The starting design is a 119-residue nanobody, modelled with its CDR loops and part of its framework resting against the target, a bacterial DUF2442 domain-containing protein.

Target sequence: MNPRVKAVKARDDYKLEITFSNGEVGMYDCSPLLNFGVFTELKDKIYFQQARAAHGTVVWPHEQDICPDTSYLDSVKIKKSPNKSLQRTGTKSRASTEFCRSAK

Starting nanobody: QVKLQESGGGLVQPGESLTLSCAVSVRDLTIIYLGWYRQAPGKQREMVASINDYGLTGYLDSVKGRFTVSRDNTKNTVKLQMNSLKPEDTAIYYCNAIAAEDDDFLSYWGQGTQVTVSS

In silico complex, binder last:
Amino acid sequence: MNPRVKAVKARDDYKLEITFSNGEVGMYDCSPLLNFGVFTELKDKIYFQQARAAHGTVVWPHEQDICPDTSYLDSVKIKKSPNKSLQRTGTKSRASTEFCRSAK
Amino acid sequence: QVKLQESGGGLVQPGESLTLSCAVSVRDLTIIYLGWYRQAPGKQREMVASINDYGLTGYLDSVKGRFTVSRDNTKNTVKLQMNSLKPEDTAIYYCNAIAAEDDDFLSYWGQGTQVTVSS
């Protein structure tokens, strides 16, 4: 089970600095999303900066959200805490179905 | 509750200017984002200009340098100064306000005001 988004900070060049529930920090690049549907609105940097952590993921006011698993798997992790080196990936085989669309 | 009413639209010639106003009526909410959006017939609504509660602004590339958004929190208005208007700016212009409530967003839209630039 992948860590969930705990906090988010919008950064330059459509990147998000994401703090995950396991203490890891990652940089998530939203640039590939900017041409798809509801995410085209993120091109406005003032709107992009309205990103918030909610419901274990990143959300925006007009109901854009990032799939929780995608936010973790596609972010470039930054070394954060050595104490987290004891974490194990447990059993998985869990989910083949993810919803990357609506939040809540 | 938040209510938004746009005004200032009209018919103009290419190269002329218009000022749109959005009257914002708000009770017990903090508005964190105000945006001007437009929709031409047969097209999707698009962001034109935005301003946050710190006064930072954003613009659609095709209007940057011609349009200016401003906010007067004392008068509860947001304005869009549109200079050097072109026929492709013809659209219904909408005001949008976003408020934060607990962990959610509340989004409000005005009725729209028509801007027509003669071709």

With each chain numbered sequentially, not by an antibody scheme, binder Y33 in CDR1 lies against target I46, Y47 and Q50. Binder S50 and N52 in CDR2 also meet I46, while CDR3 reaches target R52 and the stretch from V59 to H62. Nothing here is measured in a lab: structures and outcomes alike are computed.

Problem: Can I order L106E without worrying about losing binding?

Solution: Yes, binding is predicted to hold steady. Neither leucine nor glutamate at this CDR3 position keeps a contact with the target, although binder Y37 newly meets target H62. The starting design remains the reference, the best design so far, on which the next variant is built.

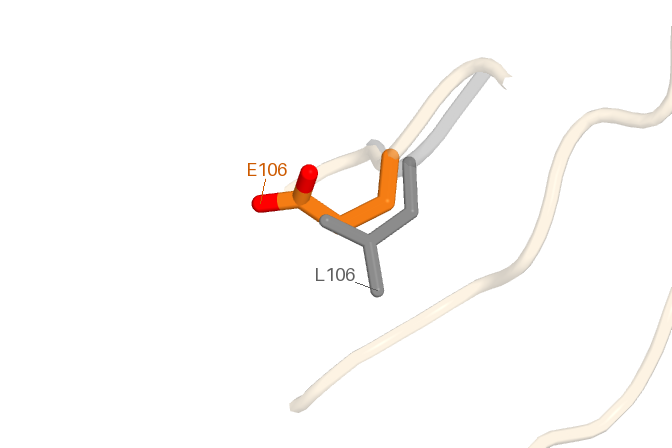
The site of L106E, with the old side chain gray and the new one orange; target residues, when near enough to appear in a close-up, are blue. These views use one predicted model apiece and draw its polar contacts as dashes; some don't hold up in repeat predictions, and the text doesn't count them.

Problem: Imagine a variant that differs from the reference only by Y33A. How would its affinity compare?

Solution: Predicted affinity is lower. Alanine cannot cover target I46, Y47 and Q50 as the tyrosine ring does, and losing that packing probably explains why no reliable bound arrangement emerges. Y33 stays.

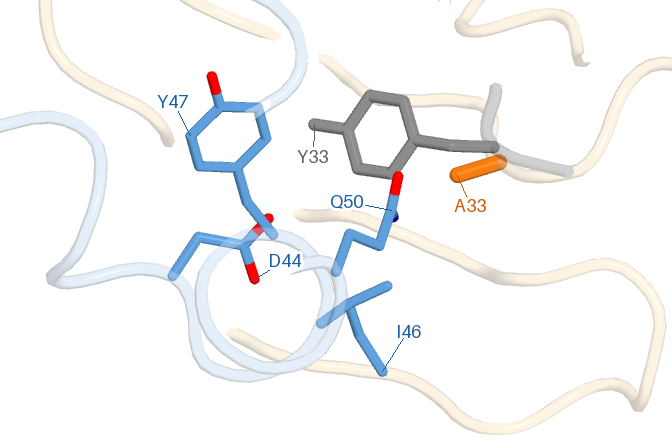
Y33A beside target D44, I46, Y47 and Q50.

Problem: Suppose L56G is introduced into CDR2. What happens to binding?

Solution: It is predicted to improve, and this variant becomes the reference. Leucine and glycine both only graze target I46, while binder Y37 gains packing against target H62. That contact also appears with L106E, to no benefit, so the contacts leave the gain unexplained. Glycine may simply suit the loop's shape.

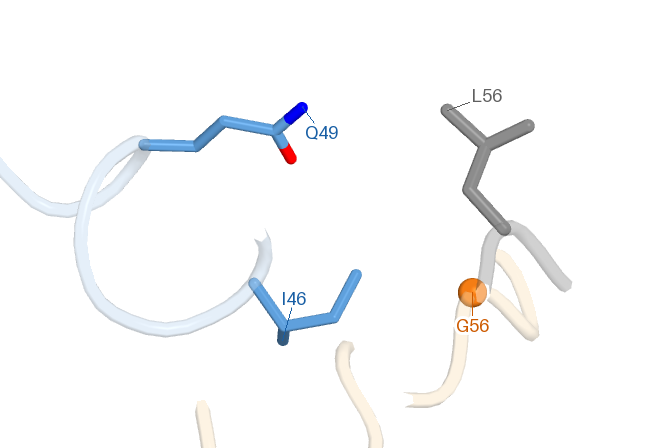
L56G with target I46 and Q49.

Problem: Can I put D104P into CDR3 without losing binding?

Solution: Yes, predicted binding is about the same. The aspartate has no lasting partner, whereas proline lies against target R52, A54 and V59. Binder N52 also gains a hydrogen bond to target Q49. However, binder F105 gives up target R52, W60 and P61 as it picks up H55, so gains and losses may cancel. The reference is unchanged.

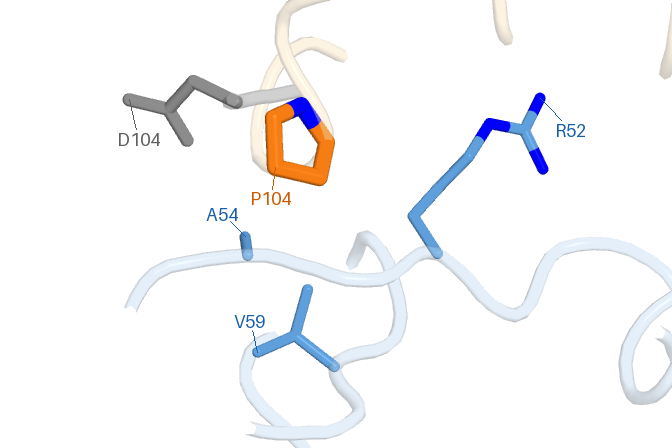
D104P with target R52, A54 and V59.

Problem: Imagine the reference carrying L29S+I32V+D104P+F105Y. How would its affinity compare?

Solution: Predicted affinity is higher, and all four mutations carry forward. In CDR1, position 29 stays clear of the target, and V32 brushes target R52 as well as Q50. In CDR3, P104 again covers target R52, A54 and V59, while Y105 meets H55 and V59 in place of phenylalanine's R52, V59, W60 and P61. Binder N52 gains its bond to target Q49, and binder I98 regains packing on target Y47. Since D104P alone is neutral, its companions probably matter, but none can be singled out.

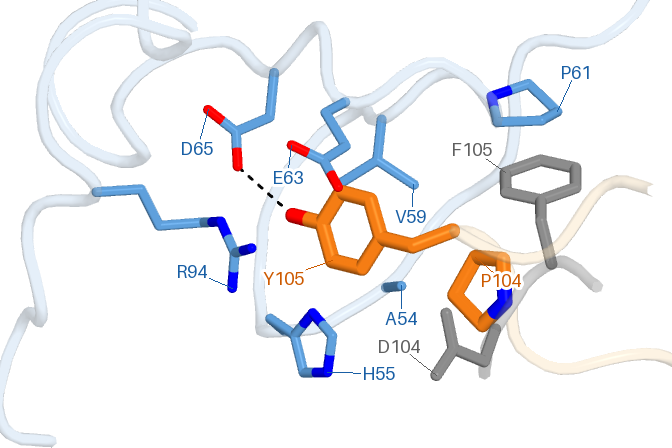
F105Y and D104P with target residues including A54, H55, V59 and P61.

Problem: Suppose S50K+I51V+G56A+N96L is introduced. What happens to binding?

Solution: It is predicted to weaken sharply, with no dependable complex, so the reference stands. There, binder S50 hydrogen-bonds to target D44 and binder N96 to target H62, while positions 51 and 56 only skim target I46. Leucine's side chain cannot hydrogen-bond, and lysine may be too long for serine's place despite the acid nearby. The blame cannot be divided among the four.

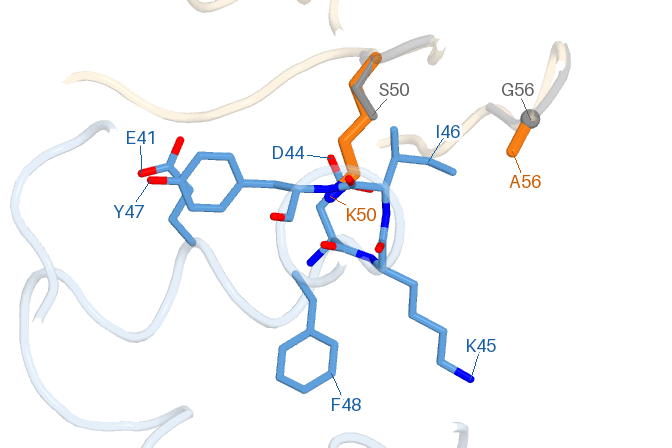
S50K and G56A overlaid on the reference pose, near target E41, D44 and I46.

Problem: Can I order Y105P without worrying about binding?

Solution: No, predicted binding drops steeply, and Y105 is retained. Tyrosine rests against target H55 and V59, whereas the proline variant has no convincing placement. Proline lacks the aromatic ring's reach and, directly after P104, may also force CDR3 into an unsuitable shape.

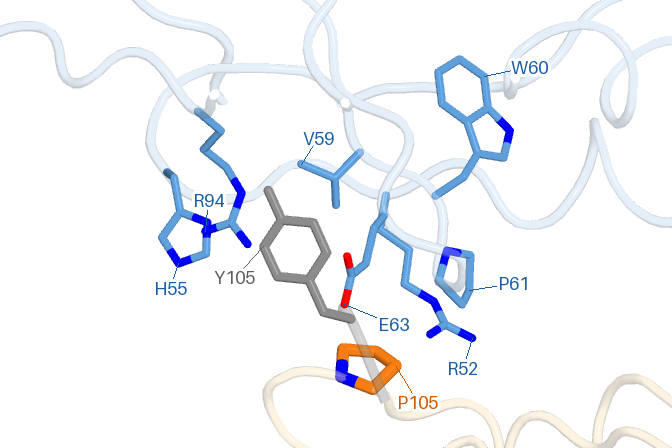
Y105P overlaid on the reference pose, with target residues including H55, V59 and P61.

Problem: Imagine a variant that differs only by A99P. How would its affinity compare?

Solution: Modelled affinity is higher, making this the reference. Alanine and proline both just brush target R52, so contacts do not explain the difference. Proline restricts the backbone and, at this position, might help hold CDR3 in its bound shape.

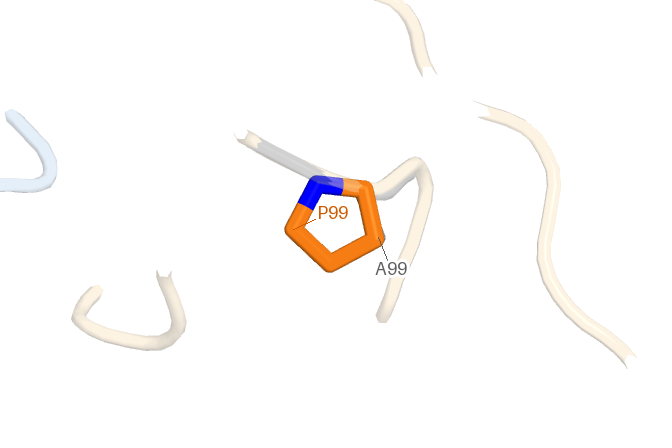
The site of A99P, with no target residue near enough to draw.

Problem: Suppose E101S+L106E is introduced into CDR3. What happens to binding?

Solution: It is expected to improve, and both mutations join the reference. Position 101 loses a faint contact with target R52, and position 106 gains one with target P61, which explains little. L106E alone is neutral in the starting design, hinting at a role for E101S or the pairing, but the background has changed too.

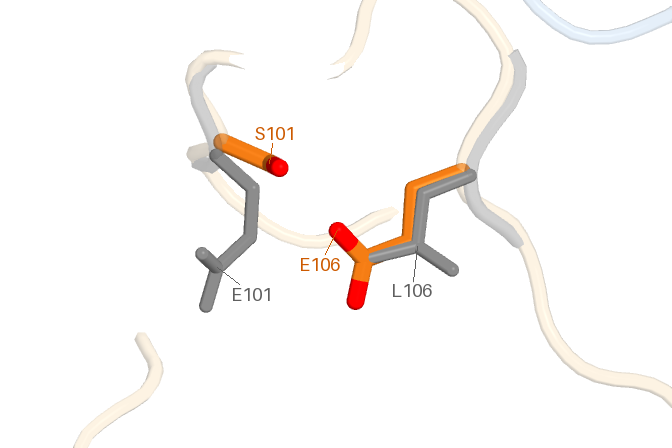
The sites of L106E and E101S on the binder.

Problem: Can I order I31L+A100E without giving up binding?

Solution: Yes, binding is predicted to stay about level. Neither position 31 in CDR1 nor position 100 in CDR3 engages the target, before or after. Binder Y105 loses a hydrogen bond to target D65 that the reference has by now acquired, at no evident cost. The pair is not adopted.

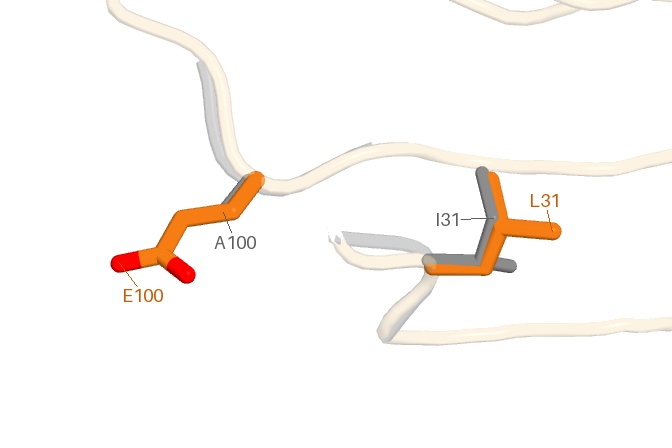
The sites of I31L and A100E on the binder.

Problem: Imagine A100E by itself. How would affinity compare with the reference?

Solution: Predicted affinity is comparable. Like alanine, the glutamate finds no lasting partner on the target, so its charge presumably has little to act on. The reference keeps A100.

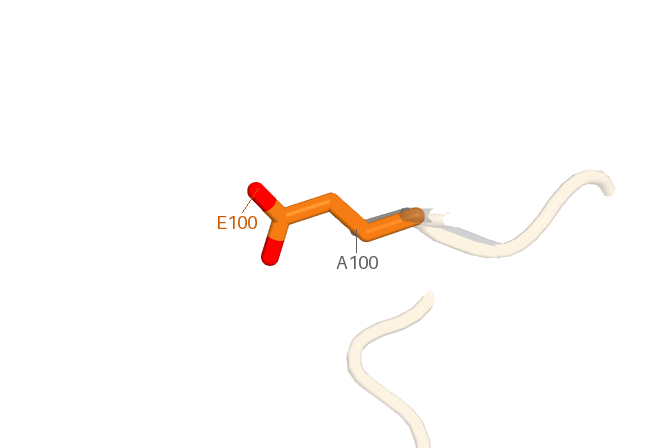
A close view of A100E.

Problem: Suppose N96I+Y105R is introduced. What happens to binding?

Solution: It is predicted to weaken greatly, and the pair is dropped. Isoleucine trades the hydrogen bond to target H62 for a glancing touch. Y105 by now lies against target H55, V59, P61 and E63 and bonds to D65. Arginine keeps E63 and forms a salt bridge with D65, but loses the rest and approaches the like charge of target R101.

Elsewhere, binder W109 leaves target H62, while binder Y33 and S107 gain hydrogen bonds to target D44 and H62, respectively. The new polar contacts apparently cannot repay what the two mutations remove.

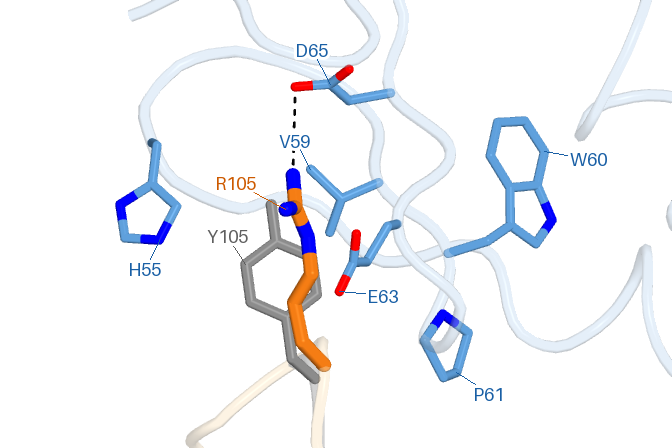
Y105R with target H55, V59, W60, P61, E63 and D65.

Problem: Can I order S50H+N52F+G56V+P104Q and count on keeping binding?

Solution: No, predicted binding falls far below the reference, which stays, and no trustworthy complex emerges. Binder S50 and N52 ordinarily sit against target I46 and bond to D44 and Q49, while binder P104 covers target R52, A54 and V59. Larger side chains may crowd CDR2, and glutamine lacks proline's compact ring, though neither effect is isolated.

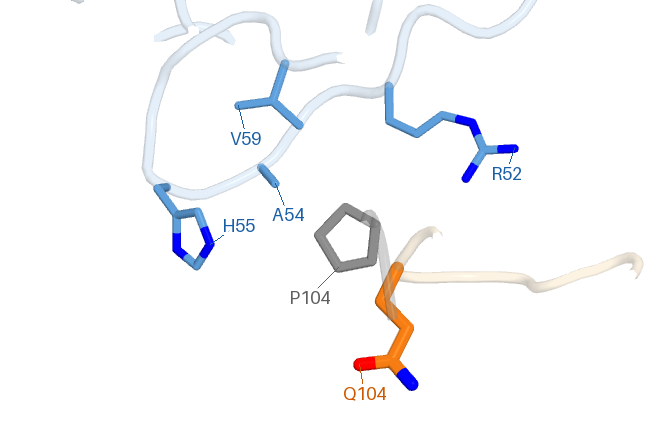
P104Q overlaid on the reference pose, with target R52, A54, H55 and V59.

Problem: Imagine a variant with Y33F+G56W+I98F+Y105F. How would its affinity compare?

Solution: Predicted affinity is much lower, with no settled binding mode, and the set is discarded. Both tyrosines lose their hydroxyls, probably including the group that bonds to target D65. A ring replaces binder I98 against target Y47 and P61, and tryptophan adds bulk near target I46. Crowding is plausible, but no single culprit can be named.

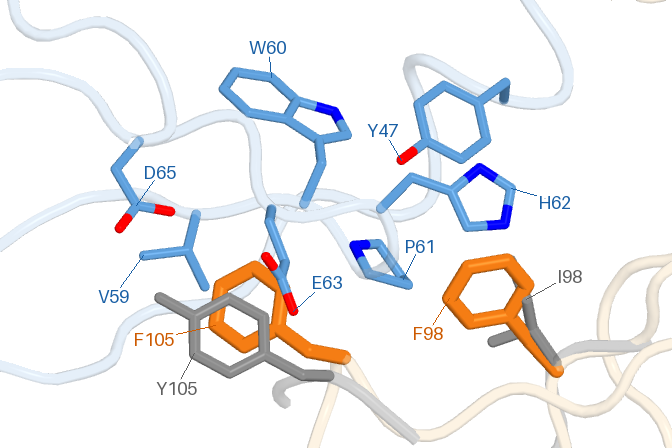
Y105F and I98F overlaid on the reference pose, with target residues including Y47, P61 and D65.

Problem: Suppose N52L+N96Y+Y105K+S107K is introduced. What happens to binding?

Solution: It is expected to weaken severely, so the reference holds. The variant cannot be placed reliably. It replaces the binder's hydrogen-bond partners for target Q49, H62 and D65 all at once, and puts a long lysine where S107 only skims H62. Lost bonds, lost ring packing and crowding could each contribute.

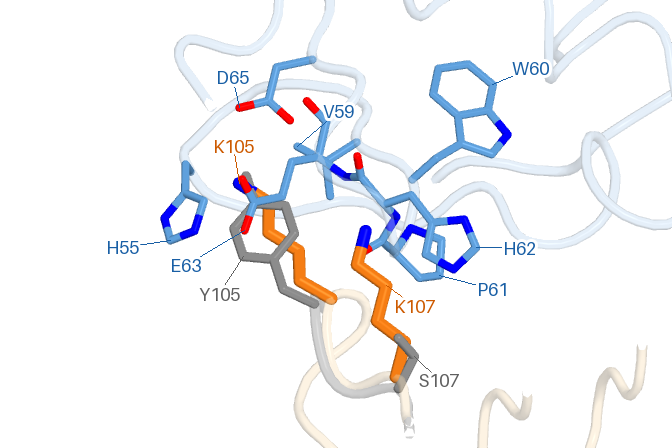
Y105K and S107K overlaid on the reference pose, near target H55, H62, E63 and D65.

Problem: Can I order D28L without worrying about losing binding?

Solution: Yes, computed binding holds steady. Neither residue at this CDR1 position maintains a target contact, which probably explains why swapping a charge for a hydrophobic group matters so little. The mutation is not carried forward.

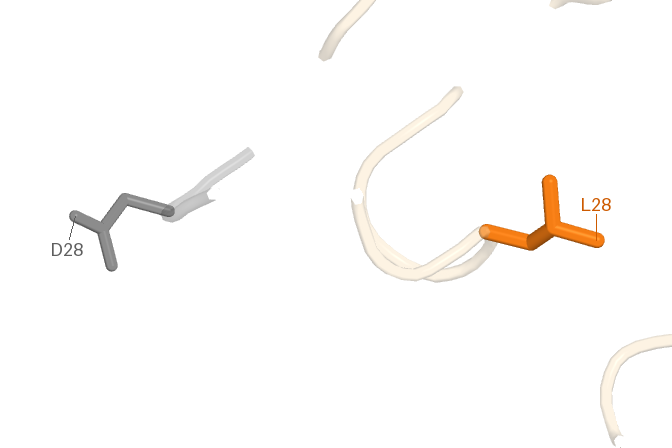
D28L, with the earlier binder overlaid on the variant's pose.

Problem: Imagine a variant that differs only by N52Q. How would its affinity compare?

Solution: Predicted affinity is far lower, and N52 stays. Asparagine lies against target I46 and bonds to Q49, whereas the glutamine variant finds no credible fit. Both offer an amide, and glutamine is just one methylene longer, which suggests that this site demands a precise reach.

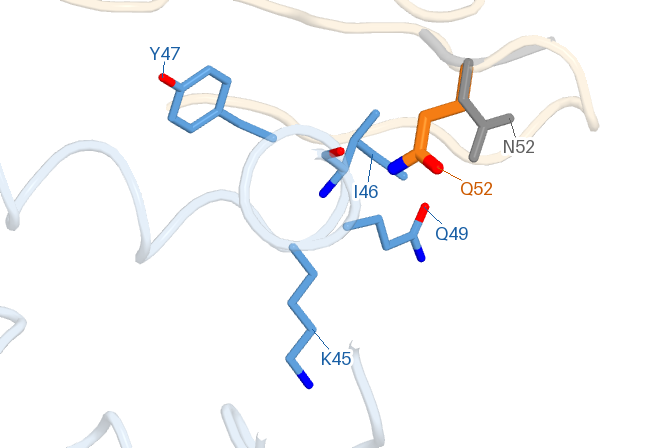
N52Q overlaid on the reference pose, with target K45, I46, Y47 and Q49.

Problem: Suppose I31L is introduced alone. What happens to binding?

Solution: Little change is predicted, and the reference is kept. Neither isomer holds a contact with the target, consistent with the neutral result for I31L+A100E.

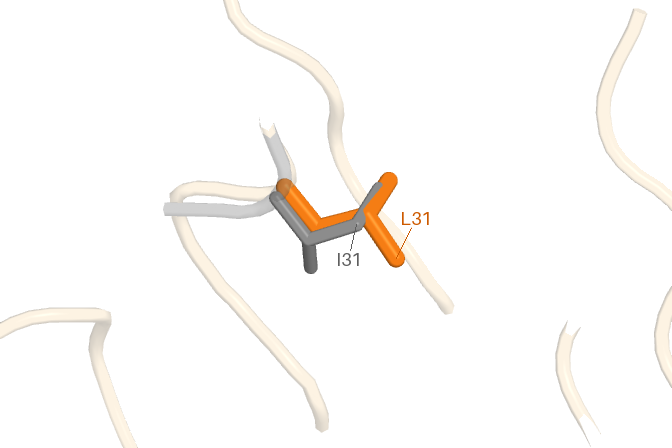
A close view of I31L.

The best design overall carries L29S+I32V+L56G+A99P+E101S+D104P+F105Y+L106E. It is predicted to bind far better than the start, with a confidently modelled interface.

Final sequence: QVKLQESGGGLVQPGESLTLSCAVSVRDSTIVYLGWYRQAPGKQREMVASINDYGGTGYLDSVKGRFTVSRDNTKNTVKLQMNSLKPEDTAIYYCNAIPASDDPYESYWGQGTQVTVSS

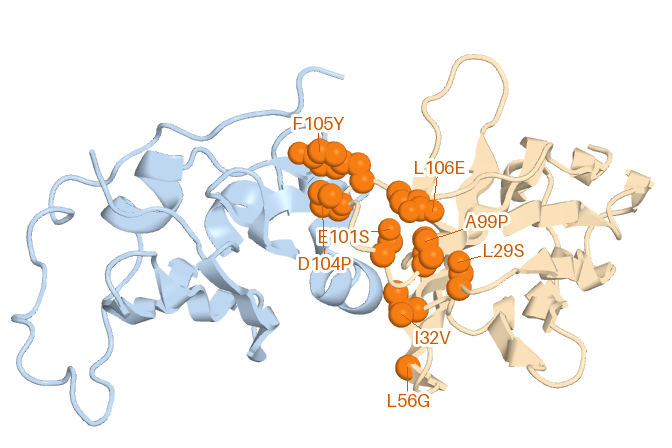
The whole final complex, with the target pale blue, the binder pale orange and side chains that differ from the start as orange spheres.

What does this target want from a binder? Around its helical I46, Y47, Q49 and Q50, the predictions favor an aromatic ring at binder 33 and short polar side chains at 50 and 52, bonding to target D44 and Q49. Binder N96 supplies a hydrogen bond to target H62, and I98 gives aliphatic packing against target Y47 and P61. Framework Y37, M47 and W109 meet target E41, D44 and H62, respectively, though no variant tests them.

Around target V59, the predictions favor a compact proline at binder 104 beside a tyrosine at 105, a pair that arrives as part of a larger set. They also favor glycine at 56, proline at 99 and S101 together with E106, all with little direct contact. Binder positions 28, 31 and 100 tolerate the mutations tried.

The predictions argue against stripping the ring from binder 33, lengthening N52 or placing proline at 105. They also disfavor combinations that enlarge the small CDR2 residues, replace N96 or put a positive charge at 105.